# Mutating a minibinder against a DUF4286 family protein

The target is a DUF4286 family protein from an Alphaproteobacteria bacterium.

Target sequence: MIGSEWLLVVTVDVDADVEADWNTWYDTVHAPDALACPGVRNCVRLVDERPARVRGMDSRPGDNGRAYITIYEIDGPHVLETKEFQAMRGWAHFADKVRSTTRCYRTTRKEFARR

Starting binder sequence: NEEELEKEMAKEVFKLLYKYKRKIRREYEKAKDGDKHSVVFNILHEFNGEYEKIKRYYRKKGYYAKYSAEEIVKLLMKLAKE

The predicted pose of the binder on its target:
């Protein structure tokens, strides 16, 4: 799955009342728009299927919603500076209903696998 | 050319902003206080769908919008409050 040196990782807590609309928008608009940007190779979306105990692990604001992760494999951090990416970024009308972080990661070039 | 596409898109976006600022003002006034937030959110959801169609149309012609959907939604809310 992850073969790129560079990943863009987005974490999102979304309010429950908009979660369905937000997922539909993400899947049908946001992710396709990201994939159309130069230097974005692919995208996978993850959802928290089994939430951890929130009080023992200090949950983020919006605990009554769901936690999601999007991982983009990208060519490098310059992708974030393109006009195409700048035009698609952000949460549209969901901005006040989500809490998110975005970080750009580079592999340490240390891969661990059997054999 | 890019300059002509920019002007065309700006005209379409201004028409959309005008239509939806009026819709927000009208429906906000009509809604009960407990419903006002959800009514505005639903109108913004509809607006964003139309804006994304415009963005996609011009992107296929080679013109990428300068402003994200989030930025345009913020502009709409500013105009609706004036």
């Amino acid at each position: 799955m992850i073969g790129s040196e560079w990943l863009l990782v987005v974490t999102v807590d979304v309010d429950a009342d908009v979660e369905a609309d937000w997922n539909t928008w993400y899947d049908t608009v946001h992710a396709p728009d990201a994939l159309a940007c130069p230097g974005v190779r692919n995208c996978v979306r993850l959802v928290d299927e089994r939430p951890a105990r929130v009080r023992g692990m200090d949950s983020r604001p919006g605990d009554n919603g769901r936690a999601y992760i999007t991982i983009y494999e990208i060519d490098g951090p310059h992708v974030l500076e393109t006009k195409e990416f700048q035009a698609m970024r952000g949460w549209a009308h969901f901005a006040d209903k989500v809490r998110s972080t975005t970080r750009c990661y580079r592999t340490t070039r240390k891969e661990f696998a059997r054999r | 050319n890019e300059e002509e596409l920019e002007k065309e898109m700006a005209k379409e976006v201004f028409k959309l902003l005008y239509k939806y600022k009026r819709k927000i003002r009208r429906e906000y006034e009509k809604a009960k206080d407990g419903d006002k937030h959800s009514v505005v959110f639903n109108i913004l959801h509809e607006f964003n769908g139309e804006y994304e169609k415009i963005k996609r149309y011009y992107r296929k012609k080679g013109y990428y919008a300068k402003y994200s959907a989030e930025e345009i939604v913020k502009l709409l809310m500013k105009l609706a409050k004036e």

All structures and binding effects here are computed rather than measured, and may be mistaken.

## 1. H37Y+L44V

H37Y+L44V, applied to the starting binder, is predicted to yield a much looser binder. In the baseline, binder His37 grazes target Lys97, and binder Leu44 rests against target His93, both from helix 2. The variant has no reliably modelled placement, so its contacts cannot be compared, and the starting design remains the baseline.

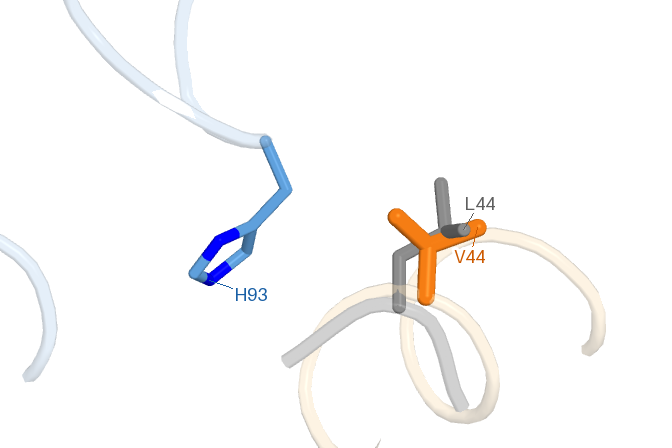
L44V beside target His93, with the old side chain in gray, the new one in orange and the target in blue. The close-ups each come from a single predicted structure, whose polar contacts are dashed; the text goes by what most predictions agree on, which may be fewer bonds.

## 2. F41K+H45N

The F41K+H45N variant loses much of its predicted affinity and is discarded. Binder Phe41 lies against target Val18, His93, Phe94 and Lys97, while binder His45 touches target Asp21 and hydrogen-bonds to His93. No convincing complex emerges after mutation. A charged lysine plausibly suits this largely nonpolar patch poorly, although either mutation could be responsible.

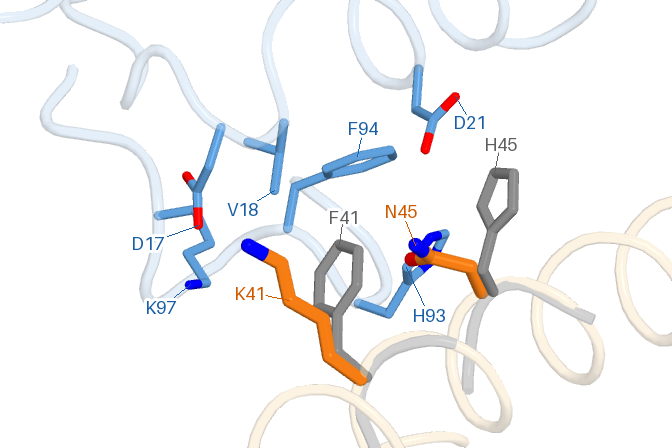
F41K+H45N laid onto the baseline pose, near target Val18, Asp21, His93, Phe94 and Lys97.

## 3. L44Y+N48V

L44Y+N48V, compared with the baseline, is predicted to preserve affinity. Binder Tyr44 only brushes target His93, whereas binder Val48 keeps the asparagine's contact with His93 and adds target Ala92. Binder His45 loses touch with target Asp21. These small gains and losses may cancel, and the pair is not adopted.

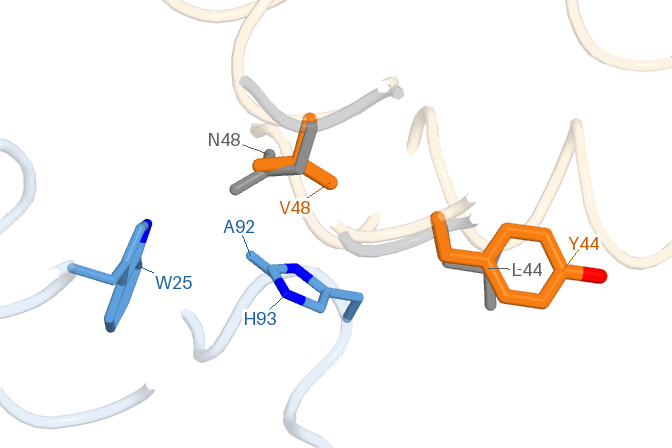
L44Y+N48V with target Trp25, Ala92 and His93.

## 4. E52R+V73H

For the E52R+V73H variant, predicted affinity falls sharply, and the baseline stands. Binder Glu52 touches target Val29 near the like-charged Asp33, and binder Val73, in helix 3, meets target His93. Arginine might be expected to relieve the repulsion, yet the variant cannot be placed with confidence. A polar ring at position 73 may be the cost, but the two effects are not separated.

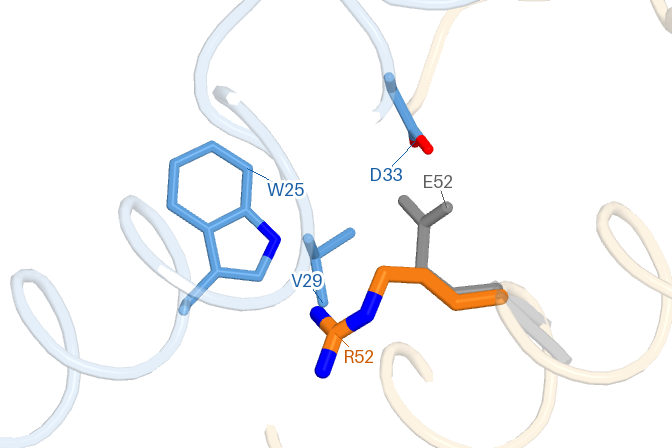
E52R laid onto the baseline pose, near target Trp25, Val29 and Asp33.

## 5. Y64H

Y64H yields a binder predicted to be equivalent to the baseline. At this binder loop position, histidine lies against target Glu84 as tyrosine does, suggesting that either ring serves. A salt bridge appears between binder Lys55 and target Asp33 without evident net benefit, and Tyr64 stays.

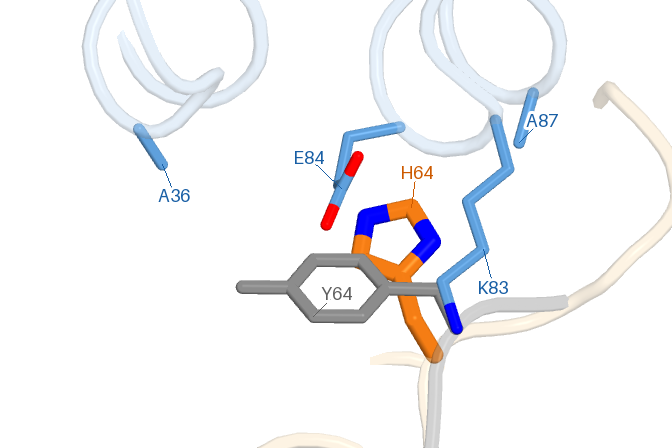
Y64H with target Lys83, Glu84 and Ala87.

## 6. H45Y

The H45Y variant loses predicted affinity and is set aside. Binder Tyr45 still touches target Asp21 and His93, but the hydrogen bond to His93 disappears, as does binder Leu44's contact with that residue. The larger ring probably fits this polar site less well.

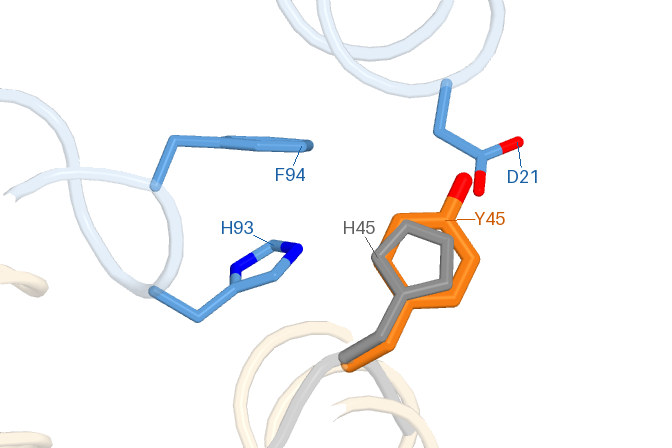
H45Y with target Asp21, His93 and Phe94.

## 7. L44V

L44V alone is predicted to reduce affinity greatly, so Leu44 stays. Binder Leu44 touches target His93, whereas the valine variant has no dependable bound arrangement. This mutation could therefore account for the loss in variant 1. The shorter, β-branched side chain may support helix 2 poorly, though the contacts do not establish a cause.

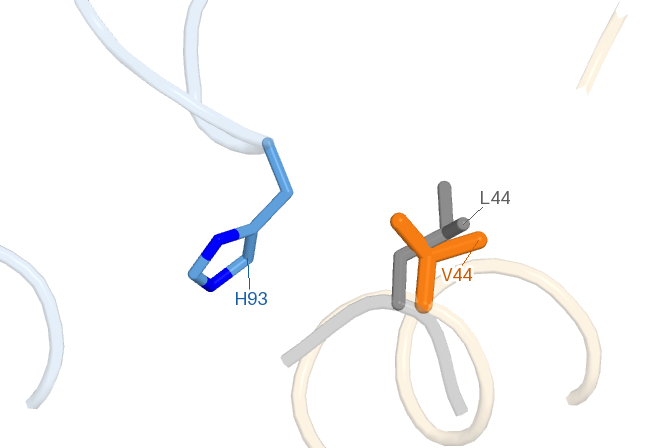
L44V next to target His93.

## 8. N48Y

For the N48Y variant, predicted affinity falls steeply, and the mutation is dropped. Binder Asn48 sits directly against target His93, and with tyrosine there the complex becomes uncertain. A likely reading is that the site has too little room for an aromatic ring.

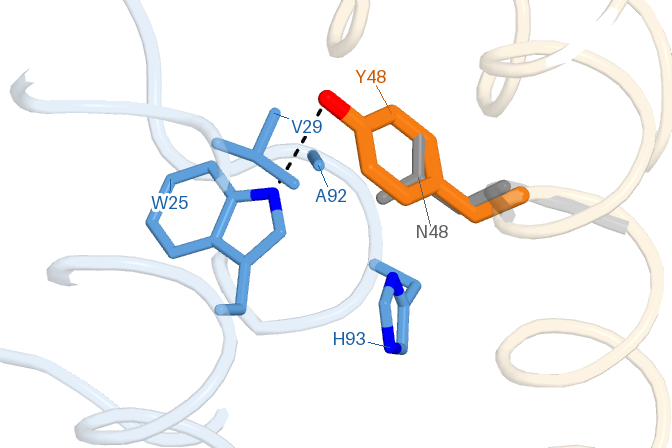
N48Y among target Trp25, Val29, Ala92 and His93.

## 9. N48S

N48S is predicted to yield a binder on a par with the baseline. Binder Ser48 keeps the contact with target His93 and adds a hydrogen bond to it, while binder Leu44 loses its contact there. A small side chain appears acceptable but offers no advantage, so Asn48 remains.

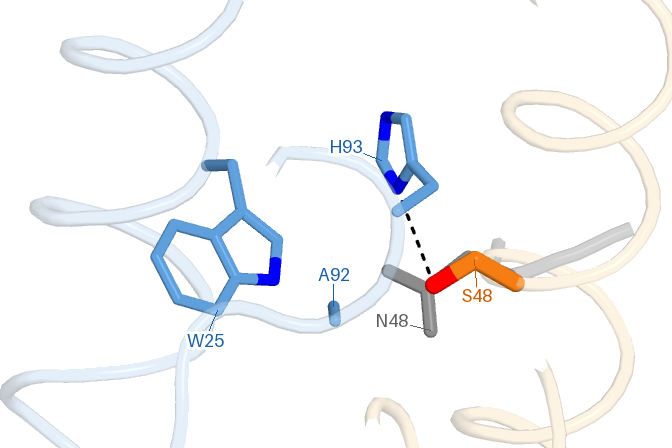
N48S with target Trp25, Ala92 and His93.

## 10. A65F+E71R

The A65F+E71R variant keeps its predicted affinity. In the binder's loop, Phe65 skims target Ala87 just as alanine does. Binder Glu71 grazes target Arg89, and its replacement finds no lasting partner. Both side chains seem peripheral, and neither mutation is retained.

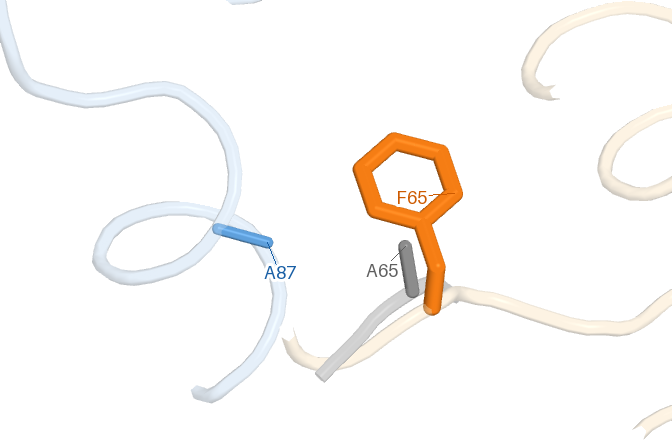
A65F beside target Ala87.

## 11. F41I+A69I

F41I+A69I is predicted to reduce affinity severely and is discarded. In the baseline, binder Phe41 covers the patch around target Phe94, and binder Ala69, in helix 3, meets target Ala92. The variant gives no trustworthy pose. Isoleucine may cover too little at position 41 or crowd position 69, and neither possibility is isolated.

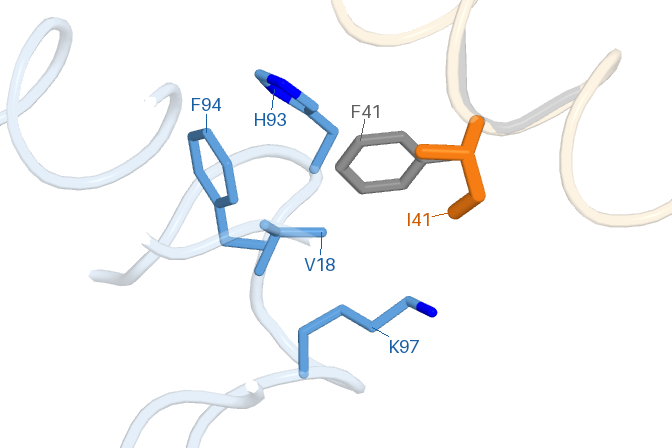
F41I laid onto the baseline pose, near target Val18, His93, Phe94 and Lys97.

## 12. L44Y+R56I

For the L44Y+R56I variant, predicted affinity falls far below the baseline, which is kept. Binder Leu44 contacts target His93 and binder Arg56 only grazes target Val29, while the variant's placement is unresolved. Tyr44 is tolerated in variant 3, so either R56I is harmful or the tyrosine depends on Val48. The contacts do not decide between these.

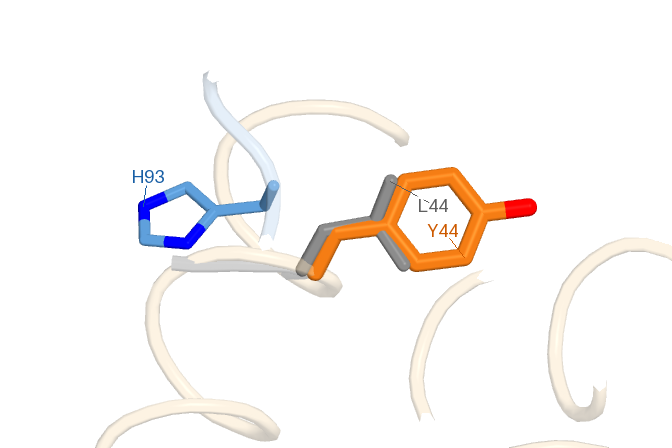
L44Y beside target His93.

## 13. H45A+A65P

H45A+A65P is predicted to yield a tighter binder, which becomes the baseline. Binder Ala45 still touches target His93 but gives up the hydrogen bond and the contact with target Asp21. Binder Pro65, like alanine, hardly reaches target Ala87.

Elsewhere, binder Tyr64 gains contact with target Lys83 and Ala87, and binder Lys55 forms a salt bridge with target Asp33. Binder Leu44, Glu52 and Glu70 ease away from target His93, Val29 and Ala92, respectively. Proline may stiffen the loop in a useful shape, or alanine may let helix 2 settle differently, but the credit belongs to the pair.

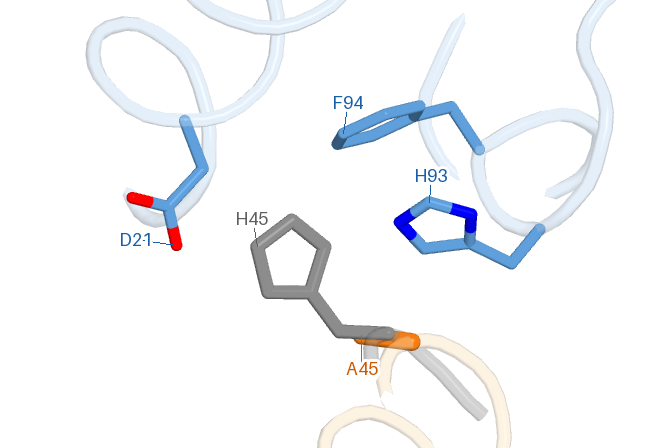
H45A with target Asp21, His93 and Phe94.

## 14. N48H+K66L

The N48H+K66L variant loses a great deal of predicted affinity and is not kept. Binder His48 retains contact with target His93, hydrogen-bonds to it, and also reaches target Trp25 and Ala92. In the binder's loop, Leu66 trades lysine's faint contact with target Arg89 for packing against Lys83. These richer contacts do not explain the loss. A ring at position 48 may be too bulky, as inferred for N48Y, though K66L could contribute.

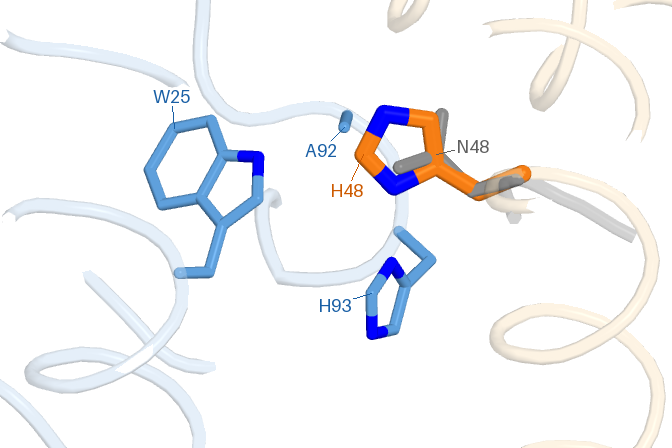
N48H with target Trp25, Ala92 and His93.

## 15. A45Q+V73I

A45Q+V73I, compared with the baseline, is predicted to enhance affinity, and both mutations are carried forward. Where alanine merely touches target His93, binder Gln45 contacts and hydrogen-bonds to both target Asp21 and His93. Its flexible amide can donate and accept hydrogen bonds, which plausibly suits these partners.

Binder Ile73 meets target Ala92 and His93 as valine does, with more nonpolar bulk. Binder Glu52 regains target Val29, while the binder's Lys55 salt bridge and its Glu70 contact with target Gly90 lapse. Either mutation, or both, may supply the gain.

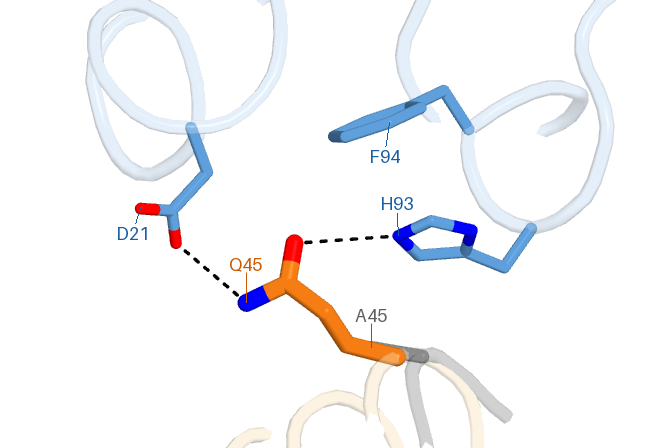
A45Q with target Asp21, His93 and Phe94.

## 16. S68N

For the S68N variant, predicted affinity rises, making it the new baseline. In the binder's loop, Ser68 scarcely reaches target Arg89. The longer Asn68 lies against target Ala87 and Arg89 and hydrogen-bonds to the Arg89 backbone, probably fastening one loop to the other. Binder Lys55 also recovers its salt bridge to target Asp33, and binder Glu70 its contact with target Gly90.

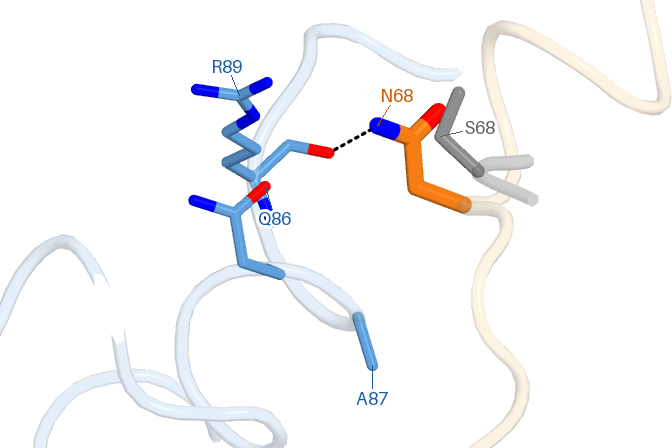
S68N with target Gln86, Ala87 and Arg89.

## 17. Y18E+E52Y

Y18E+E52Y yields a binder predicted to match the baseline. Binder position 18, in helix 1, makes no persistent target contact with either residue. Binder Tyr52 keeps target Val29 and replaces the like-charge approach to target Asp33 with packing and a hydrogen bond. New hydrogen bonds also join binder Asn48 to target His93 and binder Lys55 to the backbone of target Ala87. The added bonds bring no net gain, for reasons the contacts leave open, and the pair is not adopted.

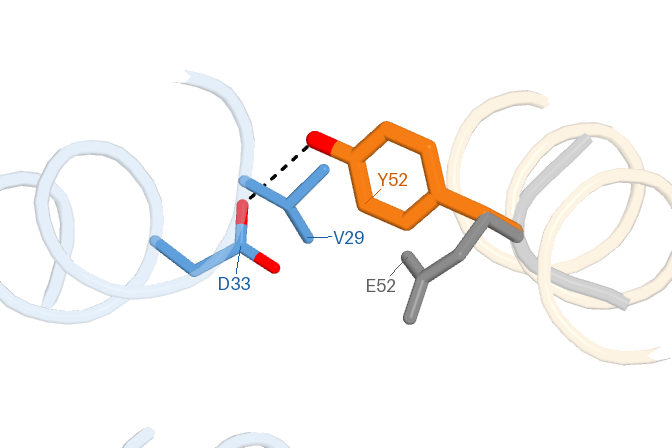
E52Y with target Val29 and Asp33.

## 18. A69K+I73L

The A69K+I73L variant suffers a large loss of predicted affinity and is dropped. Binder Ala69 touches only target Ala92. Lys69 also reaches target Trp25, His30, Met88 and Gly90, forms a salt bridge with Asp33, and hydrogen-bonds to His30 and the backbone at Met88 and Arg89. Binder Leu73 keeps isoleucine's partners.

Meanwhile, binder Gln45 loses target Asp21, and binder Lys55 loses target Asp33. Burying a long, charged side chain may cost more than its new bonds repay, although I73L could share the blame.

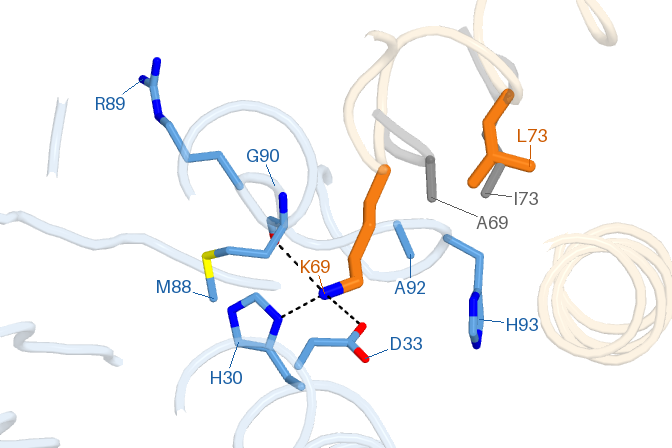
A69K+I73L with target His30, Asp33, Met88, Arg89, Gly90, Ala92 and His93.

## 19. L44A+E52Y

L44A+E52Y is predicted to reduce affinity sharply, leaving the baseline unchanged. Binder Leu44 now only brushes target His93, binder Glu52 lies on target Val29, and the variant has no credible docking arrangement. Because E52Y is tolerated in variant 17, suspicion falls on L44A. Together with L44V, this suggests that bulk at position 44 supports the binder's own structure.

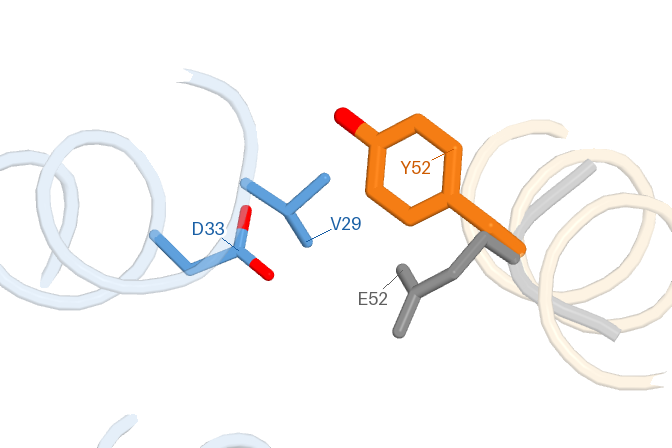
E52Y laid onto the baseline pose, near target Val29 and Asp33.

## What the target favors

The best design is variant 16, which carries H45Q+A65P+S68N+V73I. It is predicted to bind far better than the starting design, with a confidently modelled interface.

Final binder sequence: NEEELEKEMAKEVFKLLYKYKRKIRREYEKAKDGDKHSVVFNILQEFNGEYEKIKRYYRKKGYYPKYNAEEIIKLLMKLAKE

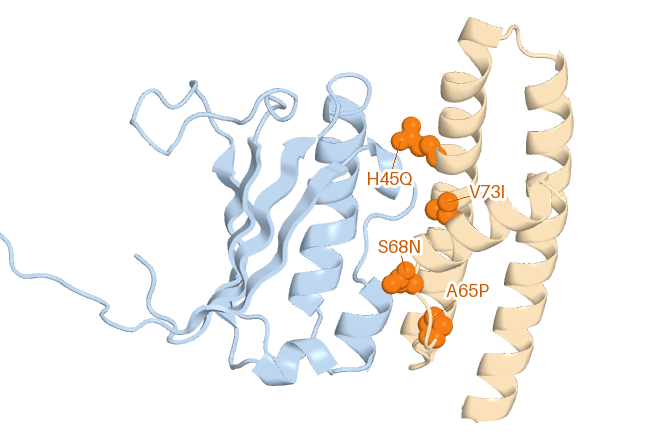
The whole final complex, with the target in pale blue, the binder in pale orange and side chains that differ from the start as orange spheres.

The predictions favor a binder that surrounds target His93 and follows the loop from Arg89 to Phe94. On binder helix 2, this means phenylalanine at 41 over the largely nonpolar patch, glutamine at 45 linking target Asp21 and His93, and a compact residue at 48. Binder Lys55 and Arg59 supply positive charge for target Asp33.

In the binder's loop, a ring at 64 rests on target Glu84, and asparagine at 68 bonds to the target backbone. S68N is the only gain traced to a single mutation, since Pro65, Gln45 and Ile73 each arrive in a pair. On binder helix 3, the favored arrangement has a small Ala69 against target Ala92, Glu70 bonded to the backbone of target Trp91, and a nonpolar Ile73 against target Ala92 and His93.

The predictions argue against shrinking binder Leu44 or placing tyrosine at 45 or 48. Less directly, paired mutations warn against replacing Phe41, enlarging Ala69, or putting histidine at 48 or 73. Extra contacts alone do not ensure higher predicted affinity, particularly when a larger side chain displaces interactions already in place.